A protein surface that sets an exposed aromatic ring among acidic and basic side chains poses a chemical problem: a binder has to cover the nonpolar parts without stranding charges away from water. The target here, thioredoxin domain-containing protein 8 from Boreoeutheria, offered such a surface.

Target sequence: MVEILKDMNEFKTFLQAAGHKLVVVEFSAKWCGPCQRMYPIFHAMSLQYQNVFFANVDVDASPDLAESCHIRAIPTFQMFKKKEKVNLFSRIKRIICCYRSGFVVKQIYEFCGADGKKLEEKIKQLM

Starting minibinder, 64 residues: GLTYEQRRELIADLFQAMGRHGRAAERSSGRDREYHQRQYREAKELLRRVIQENDREARARAAQ

Folding the sequences together gives this model.
Amino acid sequence: MVEILKDMNEFKTFLQAAGHKLVVVEFSAKWCGPCQRMYPIFHAMSLQYQNVFFANVDVDASPDLAESCHIRAIPTFQMFKKKEKVNLFSRIKRIICCYRSGFVVKQIYEFCGADGKKLEEKIKQLM
Amino acid sequence: GLTYEQRRELIADLFQAMGRHGRAAERSSGRDREYHQRQYREAKELLRRVIQENDREARARAAQ
Repeated sequence: MVEILKDMNEFKTFLQAAGHKLVVVEFSAKWCGPCQRMYPIFHAMSLQYQNVFFANVDVDASPDLAESCHIRAIPTFQMFKKKEKVNLFSRIKRIICCYRSGFVVKQIYEFCGADGKKLEEKIKQLM
Repeated sequence: GLTYEQRRELIADLFQAMGRHGRAAERSSGRDREYHQRQYREAKELLRRVIQENDREARARAAQ
């Protein structure tokens, strides 16, 4: 199932709900040809990989969120995973959420373009 | 024209402009709302064109 995220609060809540599981977020727009081609593929992956959290951000509806996530192309797929906080230098820009338990949610990969094979290979690798 | 990298920076600026004018339109009425809605639509149309141009250029670079 693909969850629609509209703002940073929903984004952070979704990341927190995933726990230790991989999160894949697609940034897209309805007028984007490559995004239209990826829609059935991304949806099918969400049904096949039930231990992975899938979400979509419509950059037209949520331009502030797209800006906050540093989107410069669509479709863009960002992947996140809970990571152990290790030192004072954990102020890396790719940290989205901090848990009191000494863990953070970090962007671990970013992929631009409508390549379903590459996307699935990375999901399998990082899940 | 603009370079590939300049267009990527413009995309970020356009997302910011769309957010600003979208919020301003929600808080406004009459002529002020119409102004912000127009600015939002213009930014969105430019965003569409810039993204399409960058997508075409990115594919051309990958093919070479």

All structures and effects on binding described here came from computational prediction, and none from experiment. Each design was compared with the parent sequence, meaning the best one so far. Mutations were always in the binder, and target residues are labelled as such.

## Design 1: positions 15 and 48

Tryptophan went in place of Phe15 in helix 1, and methionine in place of Arg48 in helix 2. The starting binder had no reliable placement, so their contacts were unknown. Weaker binding was computed for the pair. This design could not be placed either, leaving the loss unexplained.

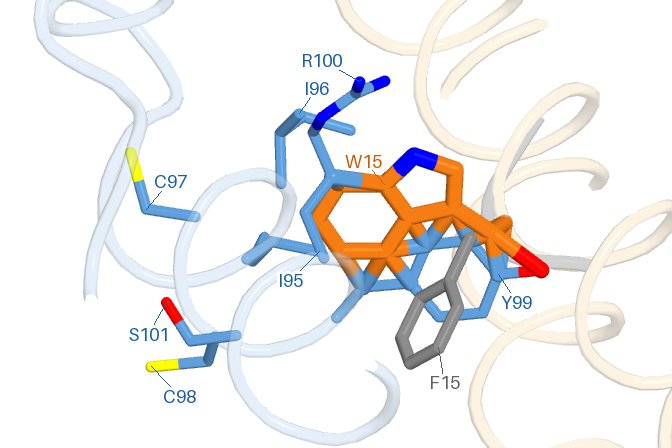
Tryptophan (orange) in place of Phe15 (gray, overlaid on the new pose), with target residues Ile95 to Ser101 (blue). Only one of the repeated predictions is pictured each time, with dashes for its possible hydrogen bonds; only those that persist from model to model count as bonds in the text.

## Design 2: position 59

Glutamate went in place of Arg59, a helix 2 residue whose contacts were likewise unknown. Predicted affinity held after this charge reversal, and the binding geometry remained uncertain.

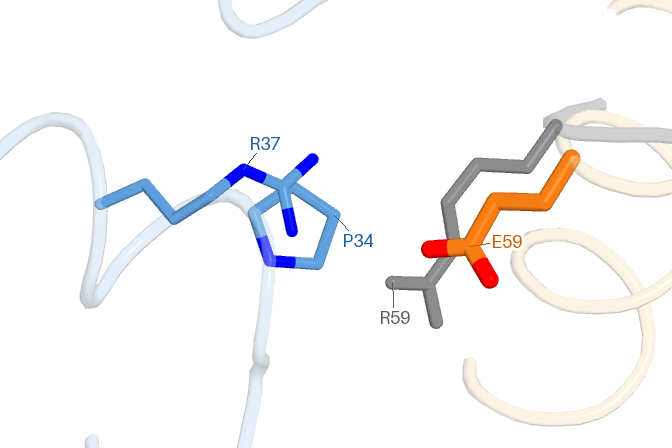
Glutamate in place of Arg59, overlaid on the new pose, with target Pro34 and Arg37.

## Design 3: position 47

Alanine went in place of Leu47 in helix 2, again with no known partner. The model rated the mutation as strongly affinity-enhancing, and it entered the parent sequence. The binder now took a definite position, with Ala47 against Trp31 in a target loop. Leucine had probably been too bulky to let that ring approach.

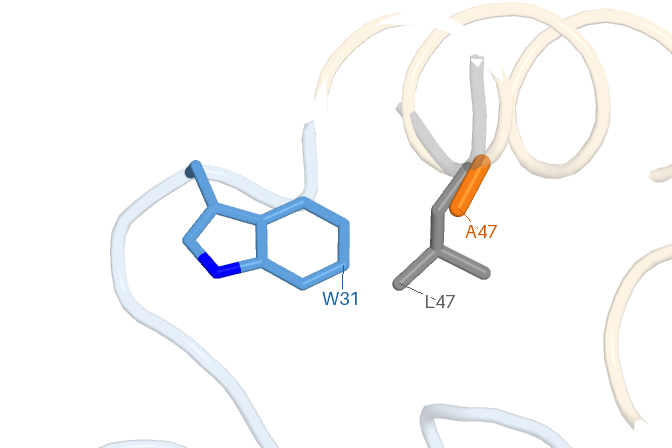
Alanine in place of Leu47, overlaid on the new pose, with target Trp31.

## Design 4: positions 12 and 18

Helix 1 received glutamate in place of Ala12, which had touched target Arg72, and alanine in place of Met18, which had touched target Trp31. In the model, the binder appeared far worse at binding and lost its defined placement. Crowding at 12 or lost packing at 18 could have been responsible.

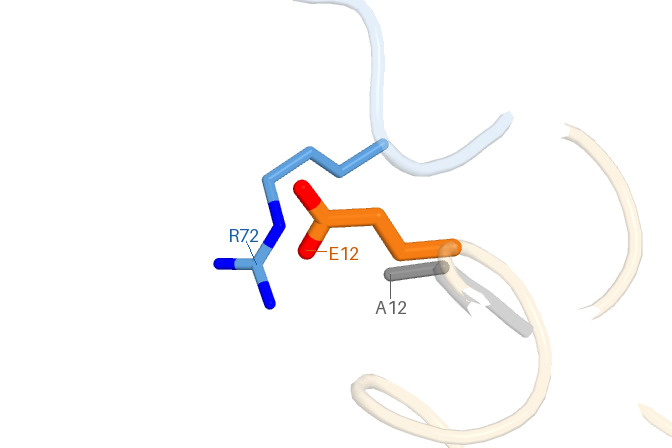
Glutamate in place of Ala12, laid onto the parent pose, with target Arg72.

## Design 5: position 55

Isoleucine went in place of Asp55 in helix 2, which had rested on target Pro34 and formed a salt bridge with target Arg37. Against the parent sequence, this design lost heavily on predicted affinity. Ile55 still met the proline, but the binder shifted, and its Phe15 left target Trp31, Arg72 and Ala73. The salt bridge had probably helped hold the helices in register.

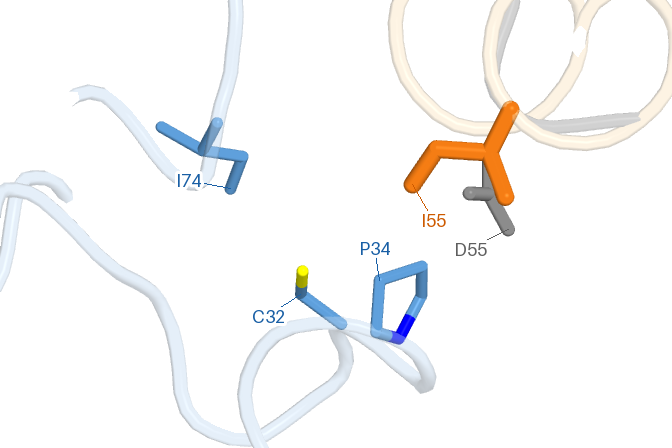
Isoleucine in place of Asp55, overlaid on the new pose, with target Cys32, Pro34 and Ile74.

## Design 6: position 22

Arginine went in place of Gly22, a helix 1 residue with no lasting target contact. With this mutation introduced, binding was predicted to improve, and it was kept. Arg22 lay against target Pro63 and paired with target Asp64, while binder Lys44 gained a salt bridge to target Asp60. A long cationic side chain apparently suited this acidic stretch.

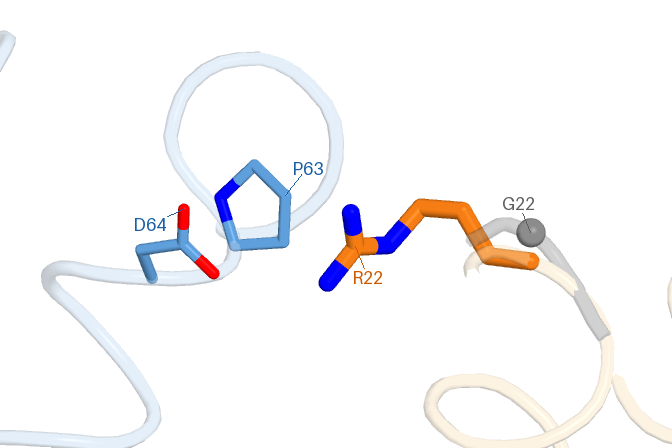
Arginine in place of Gly22, with target Pro63 and Asp64.

## Design 7: position 48

Glutamate went in place of Arg48, which had lain against target Trp31. Much weaker binding was computed. Glu48 still touched the ring, but the bridge from binder Lys44 to target Asp60 disappeared. An acid one helical turn away may have diverted the lysine, and would also suit an electron-rich ring less than a cation does.

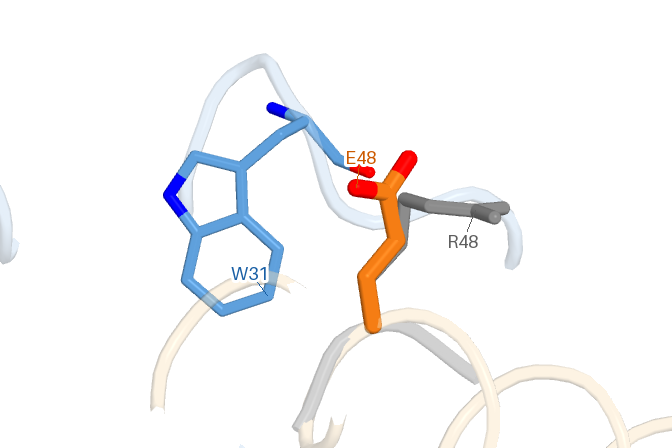
Glutamate in place of Arg48, with target Trp31.

## Design 8: positions 15 and 44

This design carried tryptophan in place of Phe15 and alanine in place of Lys44. The phenylalanine had nestled among target Trp31, Arg72, Ala73 and Ile74, while the lysine, in helix 2, had engaged target Trp31 and Asp60. As a result of the mutations, predicted affinity fell sharply. No dependable complex remained, perhaps because of the larger ring, the missing lysine, or both.

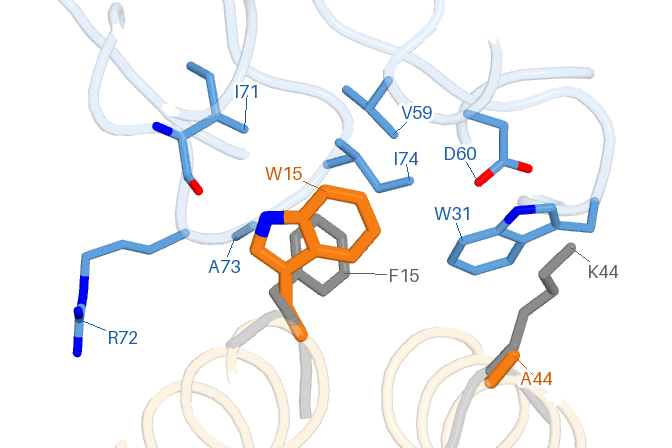
Tryptophan in place of Phe15 and alanine in place of Lys44, laid onto the parent pose, with target residues including Trp31, Asp60 and Arg72.

## Design 9: position 48

Lysine went in place of Arg48, the neighbour of target Trp31. The model classed the mutation as affinity-preserving, and arginine stayed. Lys48 covered the same ring, suggesting that either long, positive side chain served where glutamate had not.

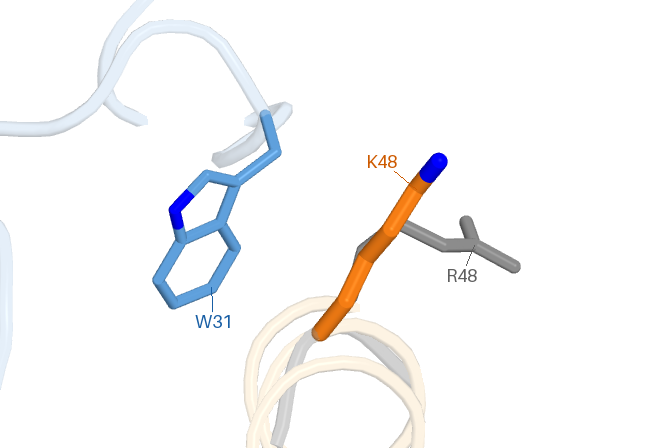
Lysine in place of Arg48, with target Trp31.

## Design 10: positions 8 and 44

Tryptophan went in place of Arg8 in helix 1, which had only grazed target Cys112, and leucine in place of Lys44, the partner of target Trp31 and Asp60. In the model, the pair left the binder far worse at binding, without a settled position. Leucine could not keep the salt bridge, a plausible cause, although neither mutation was tested alone.

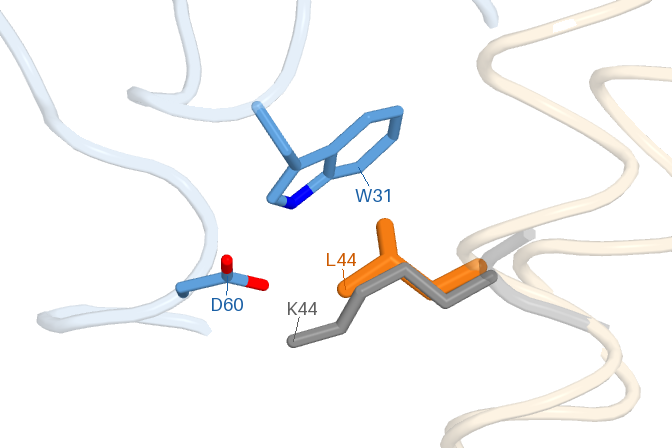
Leucine in place of Lys44, laid onto the parent pose, with target Trp31 and Asp60.

## Design 11: positions 16 and 19

Helix 1 received aspartate in place of Gln16 and asparagine in place of Gly19, neither of which had consistently touched the target. This design beat the parent sequence by a wide margin on predicted affinity, and both mutations were carried forward. Asp16 formed a salt bridge with target Arg72, and Asn19 rested against target Glu67.

Binder Asp13 and Arg23 also gained bridges, to target Arg72 and Asp64 respectively. This wider polar network apparently outweighed two costs: binder Glu26 came near the like-charged target Asp64, and binder Tyr40 lost its hydrogen bond to target Asp60.

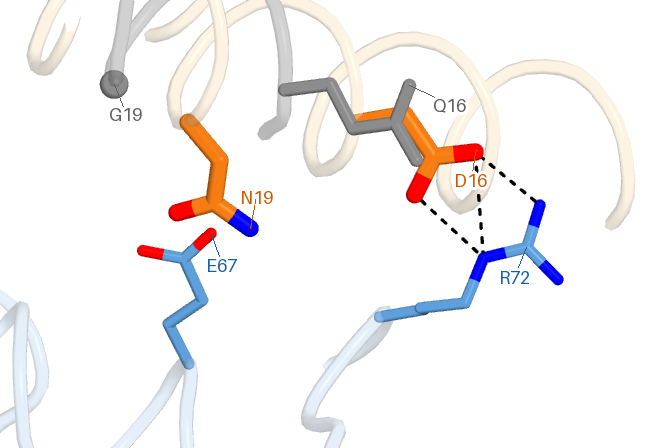
Aspartate in place of Gln16 and asparagine in place of Gly19, with target Glu67 and Arg72.

## Design 12: position 22

Glutamate went in place of Arg22, which by now bridged to target Asp64 and Glu67, and both touched target Pro63 and hydrogen-bonded to its backbone. With glutamate introduced, binding was expected to weaken greatly. The binder could no longer be placed reliably, probably because attraction to the acidic patch had become repulsion.

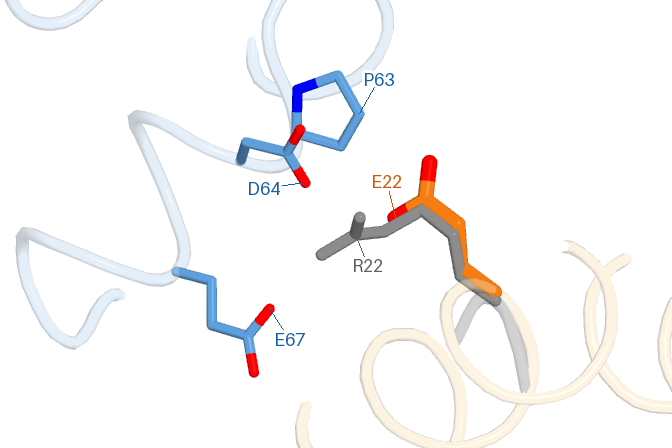
Glutamate in place of Arg22, laid onto the parent pose, with target Pro63, Asp64 and Glu67.

## Design 13: position 16

Leucine went in place of Asp16, which had paired with target Arg72. Computed binding was essentially unaltered, and aspartate stayed. Leu16 leaned on that arginine, while binder Asp13 lost its bridge to it. Nonpolar packing may have made up for the missing ion pairs.

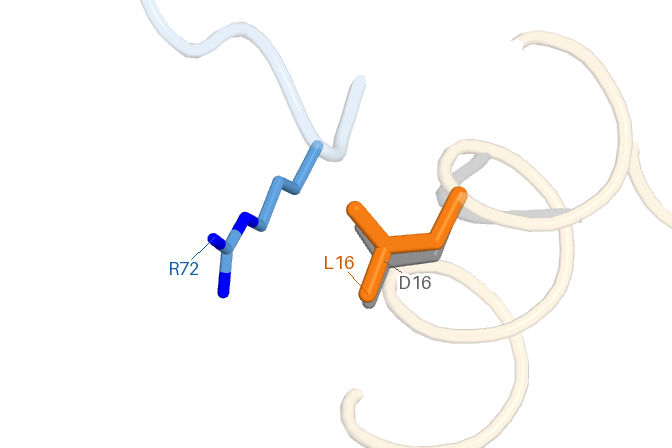
Leucine in place of Asp16, with target Arg72.

## Design 14: position 23

Lysine went in place of Arg23, which had bridged to target Asp64 and Glu67. Predicted affinity held, leaving the parent sequence unchanged. Lys23 paired only with the glutamate, but binder Glu26 no longer sat near target Asp64, so lost attraction and relieved repulsion may have cancelled.

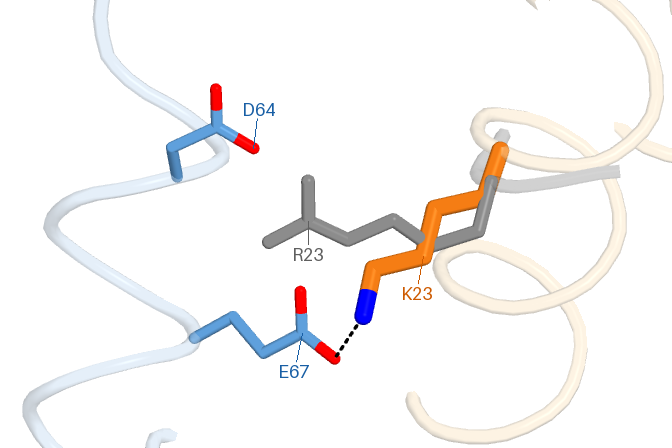
Lysine in place of Arg23, with target Asp64 and Glu67.

## Design 15: position 51

Lysine went in place of Ile51 in helix 2, which had fitted among target Trp31, Pro34 and Ile74. The model rated the mutation as severely affinity-lowering and gave no trustworthy arrangement. Burying a charge among these nonpolar groups was probably too costly.

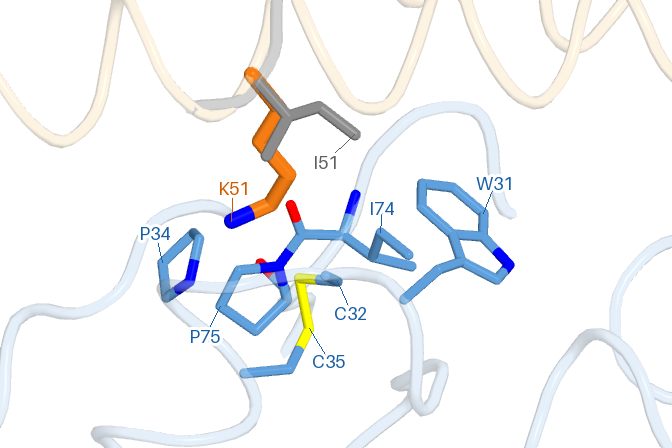
Lysine in place of Ile51, laid onto the parent pose, with target residues including Trp31, Pro34 and Ile74.

## Design 16: position 16

Serine went in place of Asp16, the salt-bridge partner of target Arg72. In the model, the binder appeared worse at binding. Ser16 made no persistent contact, and binder Asp13 again lost its bridge. Serine seemingly offered neither aspartate's charge nor leucine's packing surface.

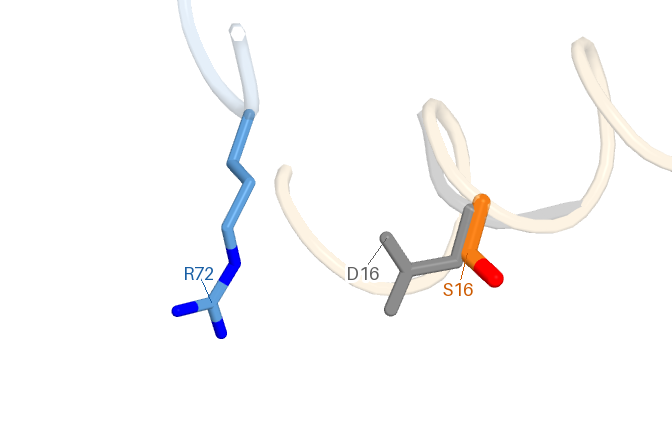
Serine in place of Asp16, with target Arg72.

## Design 17: position 59

Glutamine went in place of Arg59, which had lain against target Arg37 despite their like charges. The design tied with the parent sequence on predicted affinity and was not adopted. Gln59 kept the contact without the charge, suggesting that the repulsion had cost little.

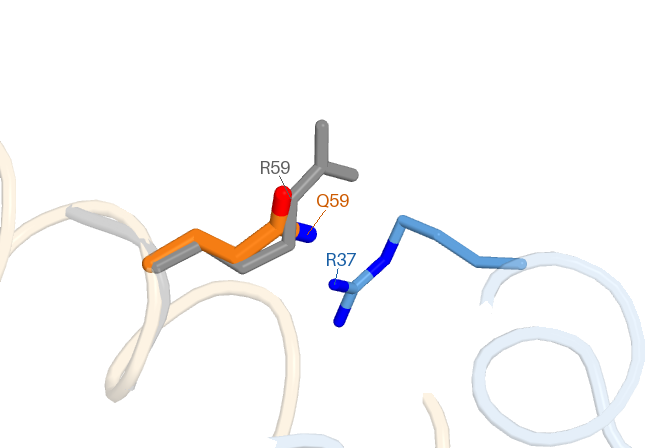
Glutamine in place of Arg59, with target Arg37.

## What the target asked of a binder

Design 11 was the best overall, with predicted binding far stronger than at the start. It carried alanine in place of Leu47, arginine in place of Gly22, aspartate in place of Gln16 and asparagine in place of Gly19.

Final sequence: GLTYEQRRELIADLFDAMNRHRRAAERSSGRDREYHQRQYREAKELARRVIQENDREARARAAQ

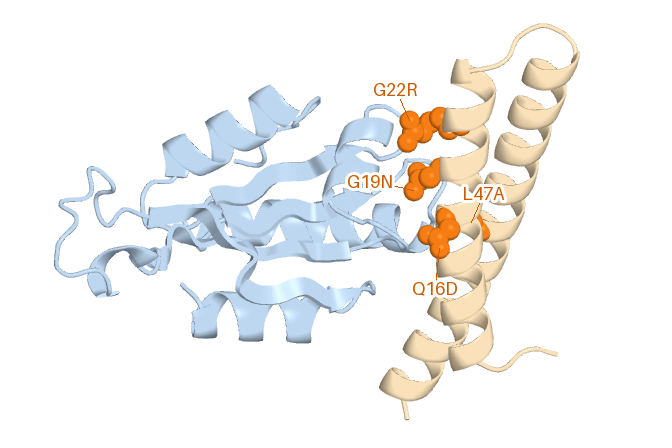
The final complex, with the target pale blue, the binder pale orange and side chains that differ from the start as orange spheres.

The predictions favored a close nonpolar fit around target Trp31 and Ile74, with a small residue at binder position 47, a hydrophobic one at 51 and phenylalanine at 15. Beside these they favored arginine or lysine at 48, and lysine at 44 to reach target Asp60, although positions 15 and 44 were only changed alongside other mutations.

Around that core, they favored complementary charges: aspartate at 55 for target Arg37, and arginine at 22 with either cation at 23 for target Asp64 and Glu67. Position 16 did best when it engaged target Arg72, by charge or by packing, while the separate contribution of binder Asn19 remained unknown. Position 59 was tolerant. The changes they argued against most directly were leucine at 47, an acid at 22 or 48, lysine at 51, serine at 16, and a nonpolar replacement for Asp55.